Biochemist: The target is DNA polymerase III subunit chi from Alphaproteobacteria.

Target sequence: MTEILFYHCERARPEAVLPVLLERSLARDWRAVVRLPDEAAVRYWDDALWTYADDSFLPHGAGPPAADQPIWLTADETLPPGRQILFSLVAEGVEKGGEGLERIVLLFDEDGAAAARDAWRAVKASGQAATYWRQDPEGRWQKAG

Starting binder: QPSGRVPAQVLLADKNGRPVWYNPVIDLDKSVEENFKKFEKKVSFPEDLEKLKKLIEKVLEEQ

Structure prediction before any mutation:
Amino acid sequence: MTEILFYHCERARPEAVLPVLLERSLARDWRAVVRLPDEAAVRYWDDALWTYADDSFLPHGAGPPAADQPIWLTADETLPPGRQILFSLVAEGVEKGGEGLERIVLLFDEDGAAAARDAWRAVKASGQAATYWRQDPEGRWQKAG
Amino acid sequence: QPSGRVPAQVLLADKNGRPVWYNPVIDLDKSVEENFKKFEKKVSFPEDLEKLKKLIEKVLEEQ
């Protein structure tokens, strides 16, 4: 059964959160897909994931030849196979999931909160469970609902 | 003397031996060795360390 987690980025911006979560995913031998709203967002995040730290070294790709990349950035609704985790910055369609996924994480900030609320309702209406997570003052993700 | 930070693309094997693209940012204000030490422990296979060093040397030489 796929876990669906709603990660509310209140204090830290998604640009600070997503790279850490991706590093943790690769450390446990999970291959990831990142779903983004459009190609401009794909180009933005492609660069952001190389520059988030002075020593950034997080392998990822965003083009057709990058199917072998351990982290794949996409704006397409069709997700690549062989991934254990989806990080979505797109709230619409989170309830539809994807074949073989162990976990889906919706990352959202205050600007995305209304869309995240709609996605929460869609997940519940589909009969799936979702959990809501916030960072404590030490930056650790804690279940809040 | 040149200053700044320059992204540079290199194909290295990941921990599973698959060739993947990395784009480390090279600091023009640092030496070859200083830049190399930043990334050397992140390279999965020793065979690729020379590729990383040559990349850094090329970037700094072109400045």
């Amino acid at each position: 059964m796929t876990e669906i987690l709603f990660y509310h980025c209140e204090r830290a911006r998604p640009e600070a959160v997503l790279p850490v979560l991706l590093e943790r995913s690769l450390a446990r031998d999970w291959r990831a897909v990142v779903r983004l709203p459009d190609e401009a967002a794909v180009r933005y995040w492609d660069d952001a994931l190389w520059t988030y730290a002075d020593d950034s070294f997080l392998p990822h790709g965003a083009g057709p030849p990058a199917a072998d990349q351990p982290i794949w950035l996409t704006a397409d609704e069709t997700l690549p196979p062989g991934r254990q985790i989806l990080f979505s910055l797109v709230a619409e369609g989170v309830e539809k999931g994807g074949e073989g996924l162990e976990r889906i994480v919706l990352l959202f900030d205050e600007d995305g909160a209304a869309a995240a609320r709609d996605a929460w309702r869609a997940v519940k209406a589909s009969g799936q469970a979702a959990t809501y997570w916030r960072q404590d003052p030490e930056g650790r993700w804690q279940k809040a609902g | 003397q040149p200053s700044g930070r320059v992204p540079a693309q290199v194909l290295l094997a990941d921990k599973n031996g698959r060739p993947v693209w990395y784009n480390p940012v090279i600091d023009l204000d640092k030496s070859v060795e200083e830049n190399f030490k930043k990334f050397e422990k992140k390279v999965s296979f020793p065979e690729d360390l020379e590729k990383l060093k040559k990349l850094i040397e090329k970037v700094l030489e072109e400045q």

Structural biologist: All structures and binding effects here are computed predictions, not measurements.

Biochemist: Would Leu12Met/Val20Leu leave the binder holding the target any differently from the starting template?

Structural biologist: Yes, more weakly, by prediction. In the template, the binder's strand residues Leu12 and Val20 rest against target Phe57 and target Pro59 and Pro70, respectively. The longer replacements may fit poorly, but no reliable pose emerges to show it.

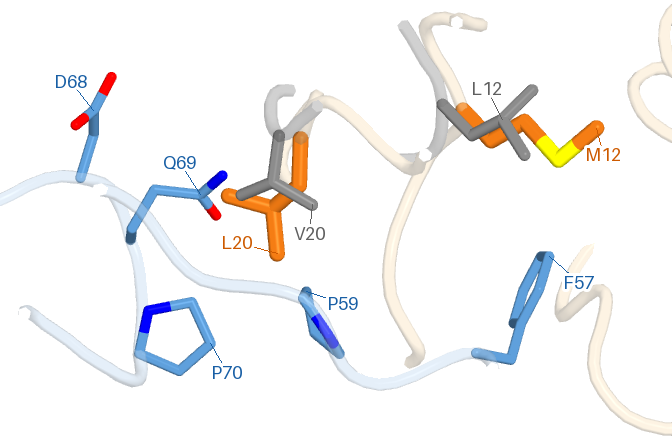
Leu12Met/Val20Leu near target Phe57, Pro59 and Pro70, with old side chains gray, new ones orange and target residues blue. Dashes in these pictures mark polar contacts in a single prediction; the text counts only contacts that most of the models share.

Biochemist: Rate Arg18Phe/Pro24Glu: helps, hurts, or neutral?

Structural biologist: It hurts badly in the model, leaving the placement uncertain. Phenylalanine cannot keep Arg18's salt bridge to target Asp68, and glutamate puts a charge where Pro24 meets target Phe57. Either could be responsible.

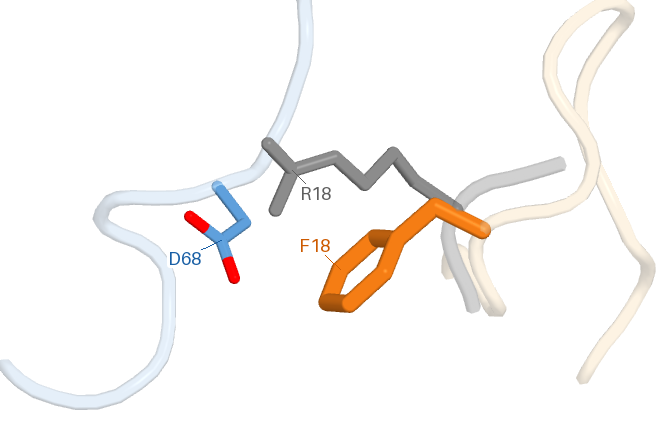
Arg18Phe near target Asp68, overlaid on the template's pose.

Biochemist: Does Val20Thr/Pro24Ala bind less or more avidly?

Structural biologist: Far more avidly, as modelled, and it becomes the template. Thr20 keeps valine's contacts with the target prolines. Ala24 still touches target Phe57 and adds a backbone hydrogen bond to target Trp50. Binder Gln9 and Val10 gain packing, and Asn23 pairs its backbone with target Leu58. Removing proline's constraint may let the second strand settle, though neither change is isolated.

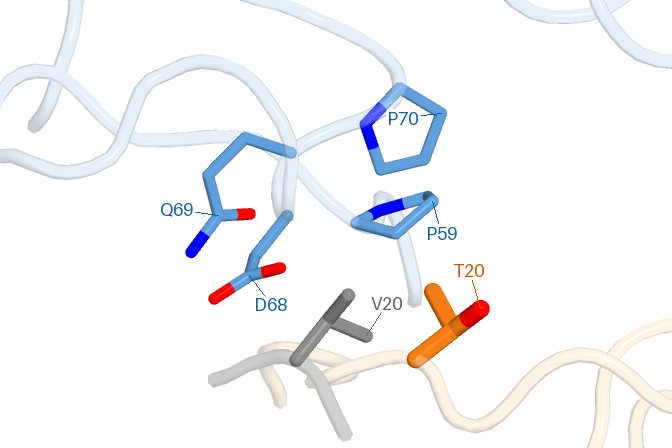
Val20Thr beside target Pro59 and Pro70.

Biochemist: Would you expect Tyr22Gln/Lys30Arg to help engagement?

Structural biologist: No, it should hinder it severely, and no dependable pose remains. Binder Tyr22 lies against target Phe57 and Pro59, whereas Lys30, in a loop, has no steady contact. Losing the aromatic ring is the likelier cause.

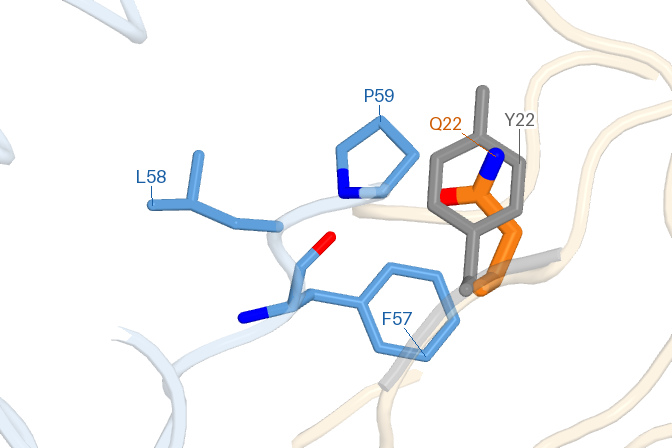
Tyr22Gln near target Phe57 and Pro59, overlaid on the template's pose.

Biochemist: Would Thr20Leu/Asn23Met alter binding?

Structural biologist: Yes, predicted binding is much weaker, with no trustworthy pose. Binder Asn23 packs against target Trp50 and hydrogen-bonds with target Leu58 and His60. Methionine lacks its polar amide, though leucine might also crowd the target prolines.

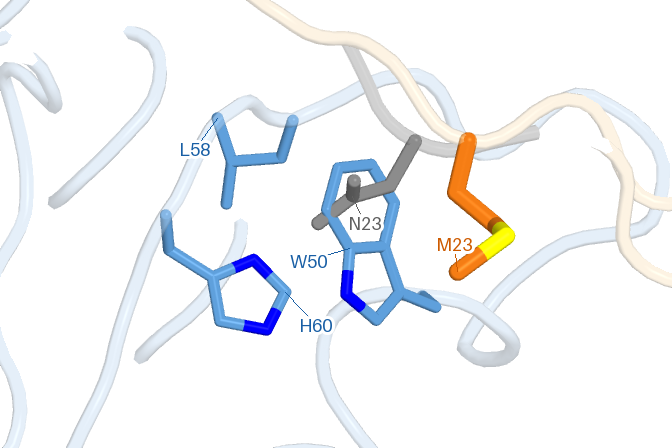
Asn23Met among target Trp50, Leu58 and His60.

Biochemist: How do you rate Val10Thr/Asn23Ser?

Structural biologist: It hurts greatly in the prediction, and the pose is unresolved. Threonine brings a hydroxyl to binder Val10's nonpolar contact with target Phe57. Serine is polar, but perhaps too short to reproduce Asn23's hydrogen bonds.

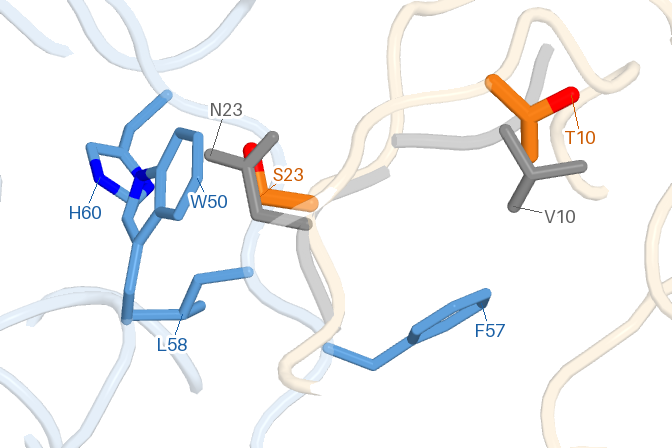
Val10Thr/Asn23Ser near target Trp50, Phe57, Leu58 and His60.

Biochemist: Is Arg5Ala/Ala8Gly a less or more avid binder?

Structural biologist: Much less avid, by computation, without a convincing pose. Binder Arg5 forms a salt bridge with target Asp54, while Ala8 only grazes target Trp50. Besides the lost charge, glycine's flexibility may loosen the first strand.

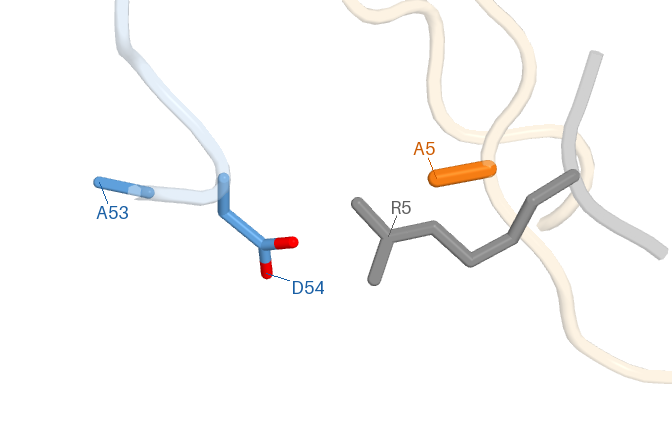
Arg5Ala near target Ala53 and Asp54.

Biochemist: Should Ala8Thr/Asn16Lys help the binder engage?

Structural biologist: Yes, it should help, and both changes enter the template. Thr8 still just brushes target Trp50. In the binder's loop, Lys16 replaces a hydrogen bond to target Asp29 with packing and a salt bridge. Binder Arg18 also reaches that aspartate, and Trp21 gains a backbone hydrogen bond to target Gln69. Better charge pairing plausibly contributes.

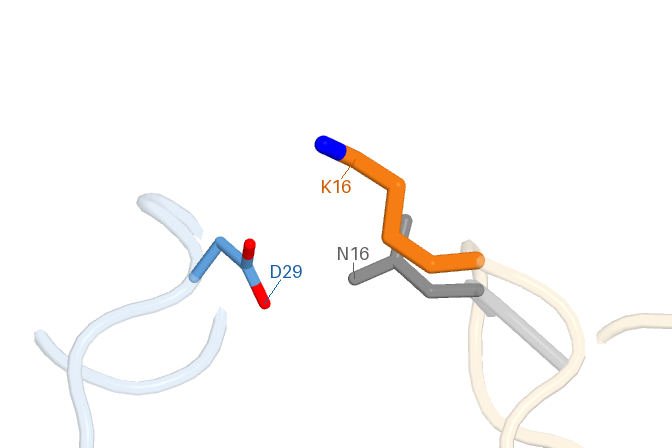
Asn16Lys beside target Asp29.

Biochemist: Would Asn23Leu/Lys38Arg make any difference?

Structural biologist: Yes, modelled binding is far weaker, and the placement is unreliable. Arginine retains the charge that helical Lys38 offers target Asp54. Leucine resembles asparagine in size but has no hydrogen-bonding side chain, so I suspect position 23.

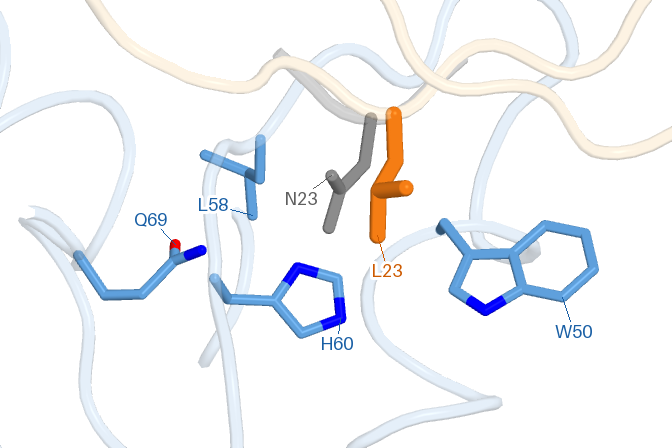
Asn23Leu near target Trp50, Leu58 and His60.

Biochemist: Does Arg5Val/Arg18Lys help, hurt, or do neither?

Structural biologist: It is predicted to hurt. Val5 loses the salt bridge to target Asp54. Lys18 loses the one to target Asp29 and sits near target Arg31, a like charge. Binder Trp21's hydrogen bond disappears too.

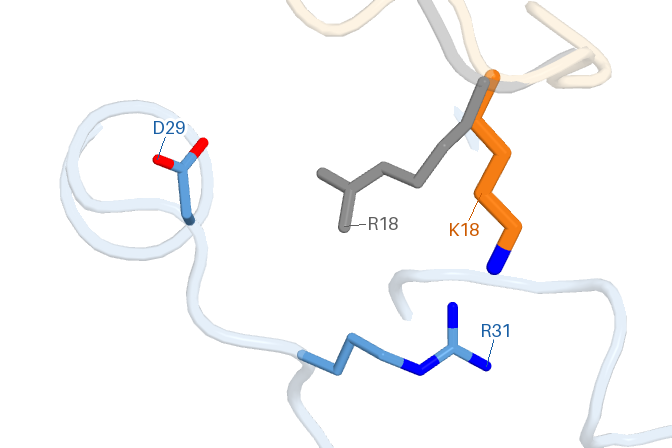
Arg18Lys near target Asp29 and Arg31.

Biochemist: Does Pro7Arg/Trp21Leu bind less or more avidly?

Structural biologist: More avidly in the model, making it the new template. Arg7 keeps proline's packing against target Trp50 and adds a salt bridge to target Asp47, while binder Lys30 gains one to target Asp54. Leu21 gives up the hydrogen bond to target Gln69 and makes only glancing contact, so the new charge pairs seem the better explanation.

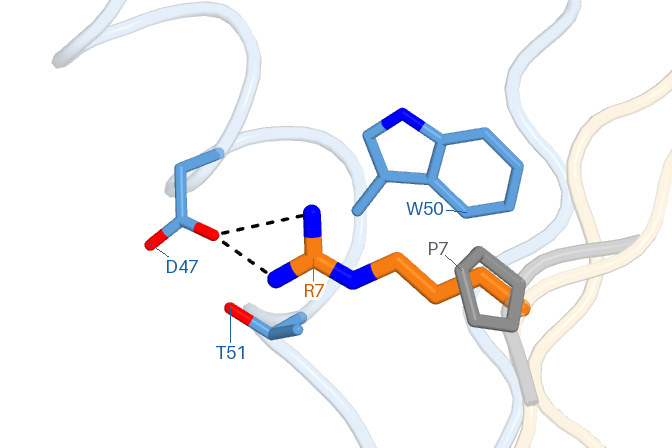
Pro7Arg beside target Asp47 and Trp50.

Biochemist: Would you expect Arg5His/Lys37Arg to help?

Structural biologist: No, predicted engagement seems unaffected, so the template stands. Binder Arg5 now scarcely reaches target Asp54, and His5 has no lasting contact. Neither does either residue at 37. Binder Lys30's salt bridge goes without evident cost.

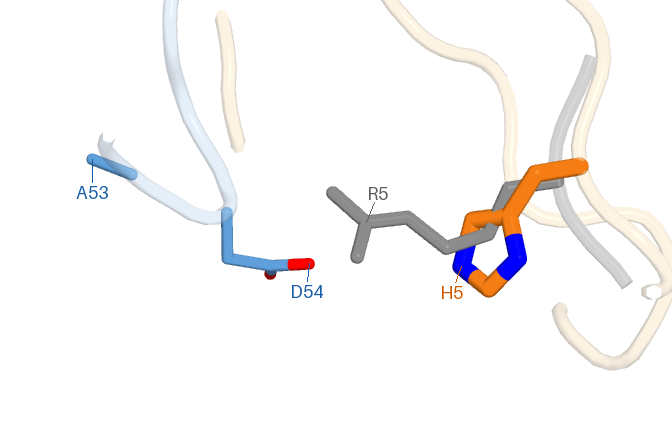
Arg5His near target Ala53 and Asp54.

Biochemist: Would Lys41Gly/Lys58Glu shift binding?

Structural biologist: No, essentially no shift is predicted, and neither change is kept. These positions, one in each binder helix, make no steady target contact before or after.

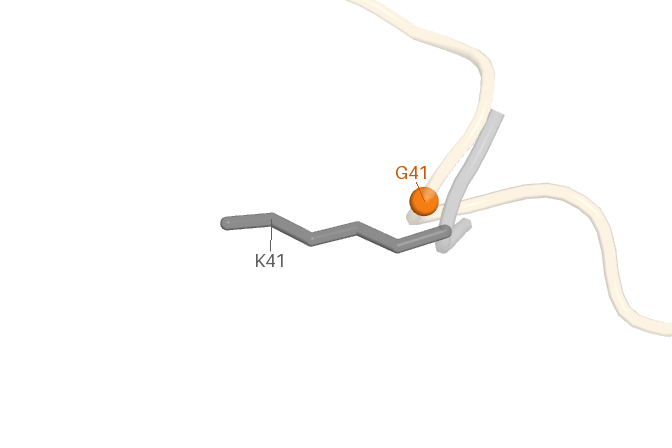
Lys41Gly, with no target residue close enough to draw.

Biochemist: What is your rating of Tyr22Lys/Phe39Met?

Structural biologist: It hurts severely, as computed, with no credible pose. Binder Tyr22 and Phe39 both lean on target Phe57, and also touch target Pro59 and Asp55, respectively. Flexible chains probably cannot replace those broad rings.

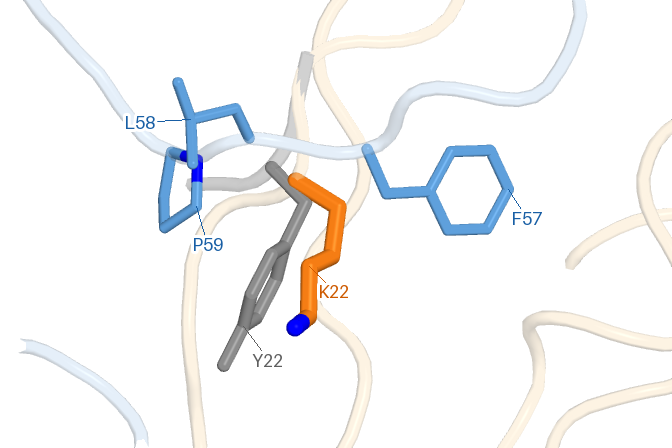
Tyr22Lys near target Phe57 and Pro59.

Biochemist: Is Arg7Glu/Val25Ile less or more avid?

Structural biologist: Less avid, by prediction. Glu7 still lies against target Trp50, but faces target Asp47 with a like charge instead of a salt bridge. Ile25 extends valine's Trp50 contact to target Thr51, apparently too little to compensate.

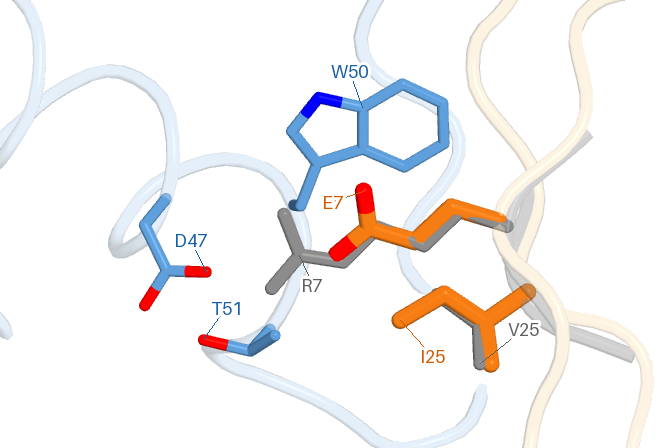
Arg7Glu/Val25Ile near target Asp47, Trp50 and Thr51.

Biochemist: Should Arg7Leu/Gln9Glu aid engagement?

Structural biologist: No, it should hinder it greatly. Both positions still touch target Trp50, but the salt bridge to target Asp47 goes, as does binder Asn23's backbone pairing with target Leu58. Glu9's negative charge may also be unwelcome on this acidic surface.

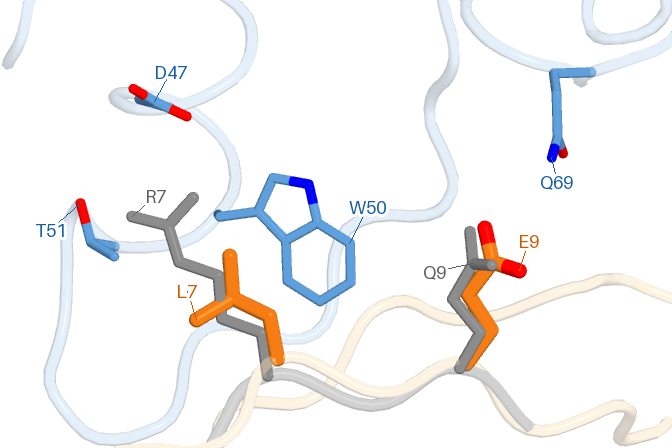
Arg7Leu/Gln9Glu near target Asp47, Trp50 and Gln69.

Biochemist: Would Asn23Phe/Phe39Leu bind any differently?

Structural biologist: Yes, far more weakly in the model, with no settled pose. Phenylalanine is bulky and lacks Asn23's amide for bonding to target Leu58 and His60. Leucine offers target Phe57 less surface than Phe39. Both may matter.

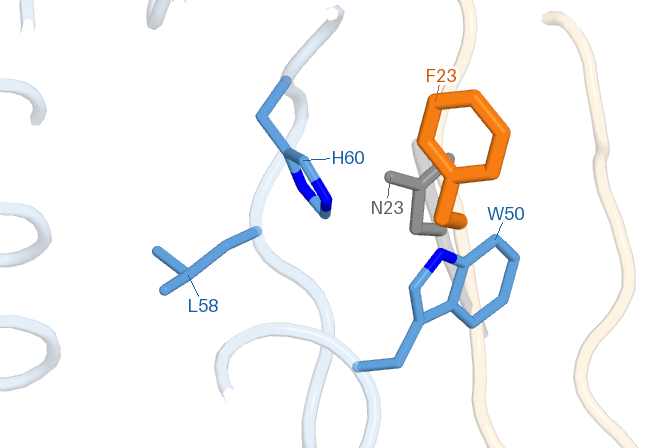
Asn23Phe among target Trp50, Leu58 and His60.

Biochemist: Rate Thr20Val/Phe45Lys.

Structural biologist: Neutral, as predicted, so the template stays. Val20 meets target Pro59 and Pro70 as threonine does, and binder loop position 45 makes no steady contact either way. The hydroxyl seems dispensable, hinting that Pro24Ala drives the earlier gain.

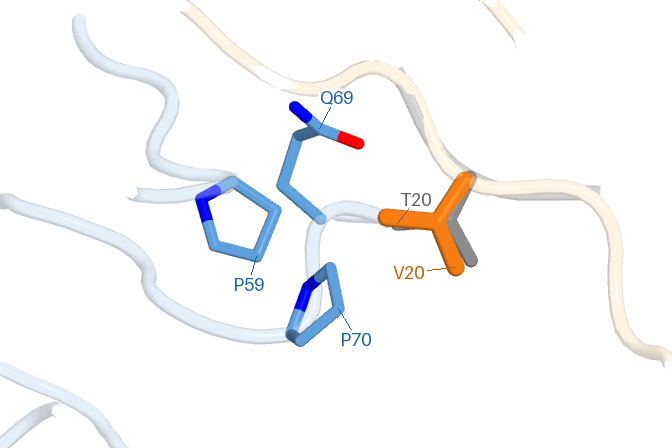
Thr20Val beside target Pro59 and Pro70.

Biochemist: Does Gln9Leu/Arg18Tyr bind less or more avidly?

Structural biologist: Far less avidly, by prediction, and its position is uncertain. In the template, Gln9 rests on target Trp50 and Arg18 pairs with target Asp29, despite target Arg31 nearby. Tyrosine cannot form that salt bridge, though leucine's share of the loss is unknown.

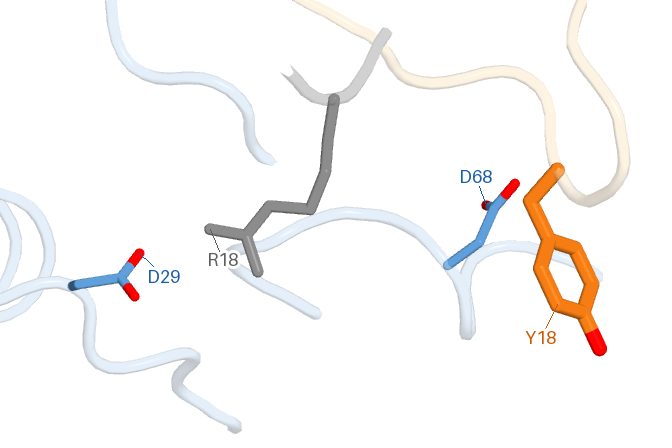
Arg18Tyr near target Asp29 and Asp68, overlaid on the template's pose.

Biochemist: Which design is best overall?

Structural biologist: The template carrying Pro7Arg/Ala8Thr/Asn16Lys/Val20Thr/Trp21Leu/Pro24Ala. Its interface is confidently modelled, and its predicted binding is far better than the start's.

Final binder: QPSGRVRTQVLLADKKGRPTLYNAVIDLDKSVEENFKKFEKKVSFPEDLEKLKKLIEKVLEEQ

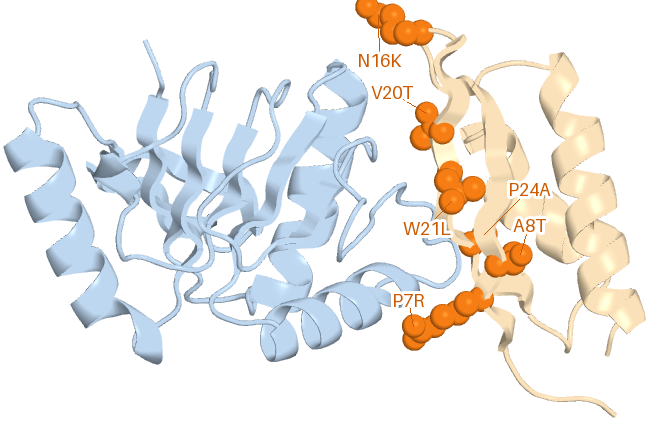
The final complex, with the target pale blue, the binder pale orange and side chains differing from the start as orange spheres.

Biochemist: What does this target want from a binder?

Structural biologist: The predictions favor nonpolar cover for target Phe57, from binder Val10, Leu12, Ala24 and the rings of Tyr22 and Phe39. They favor a compact, branched threonine or valine at 20 against target Pro59 and Pro70, and asparagine at 23 to hydrogen-bond with target Leu58 and His60. Binder Arg7, Gln9 and Val25 cover target Trp50.

Around that core, they favor positive side chains facing the target's aspartates: Arg7 for Asp47, Lys16 and Arg18 for Asp29, and Lys38 and Lys42 for Asp54 and Asp55.

They argue against acidic residues at binder positions 7, 9 or 24, leucine at 20, losing either aromatic ring, and replacing Arg18 or Asn23. Because the changes come in pairs, each individual preference remains an inference.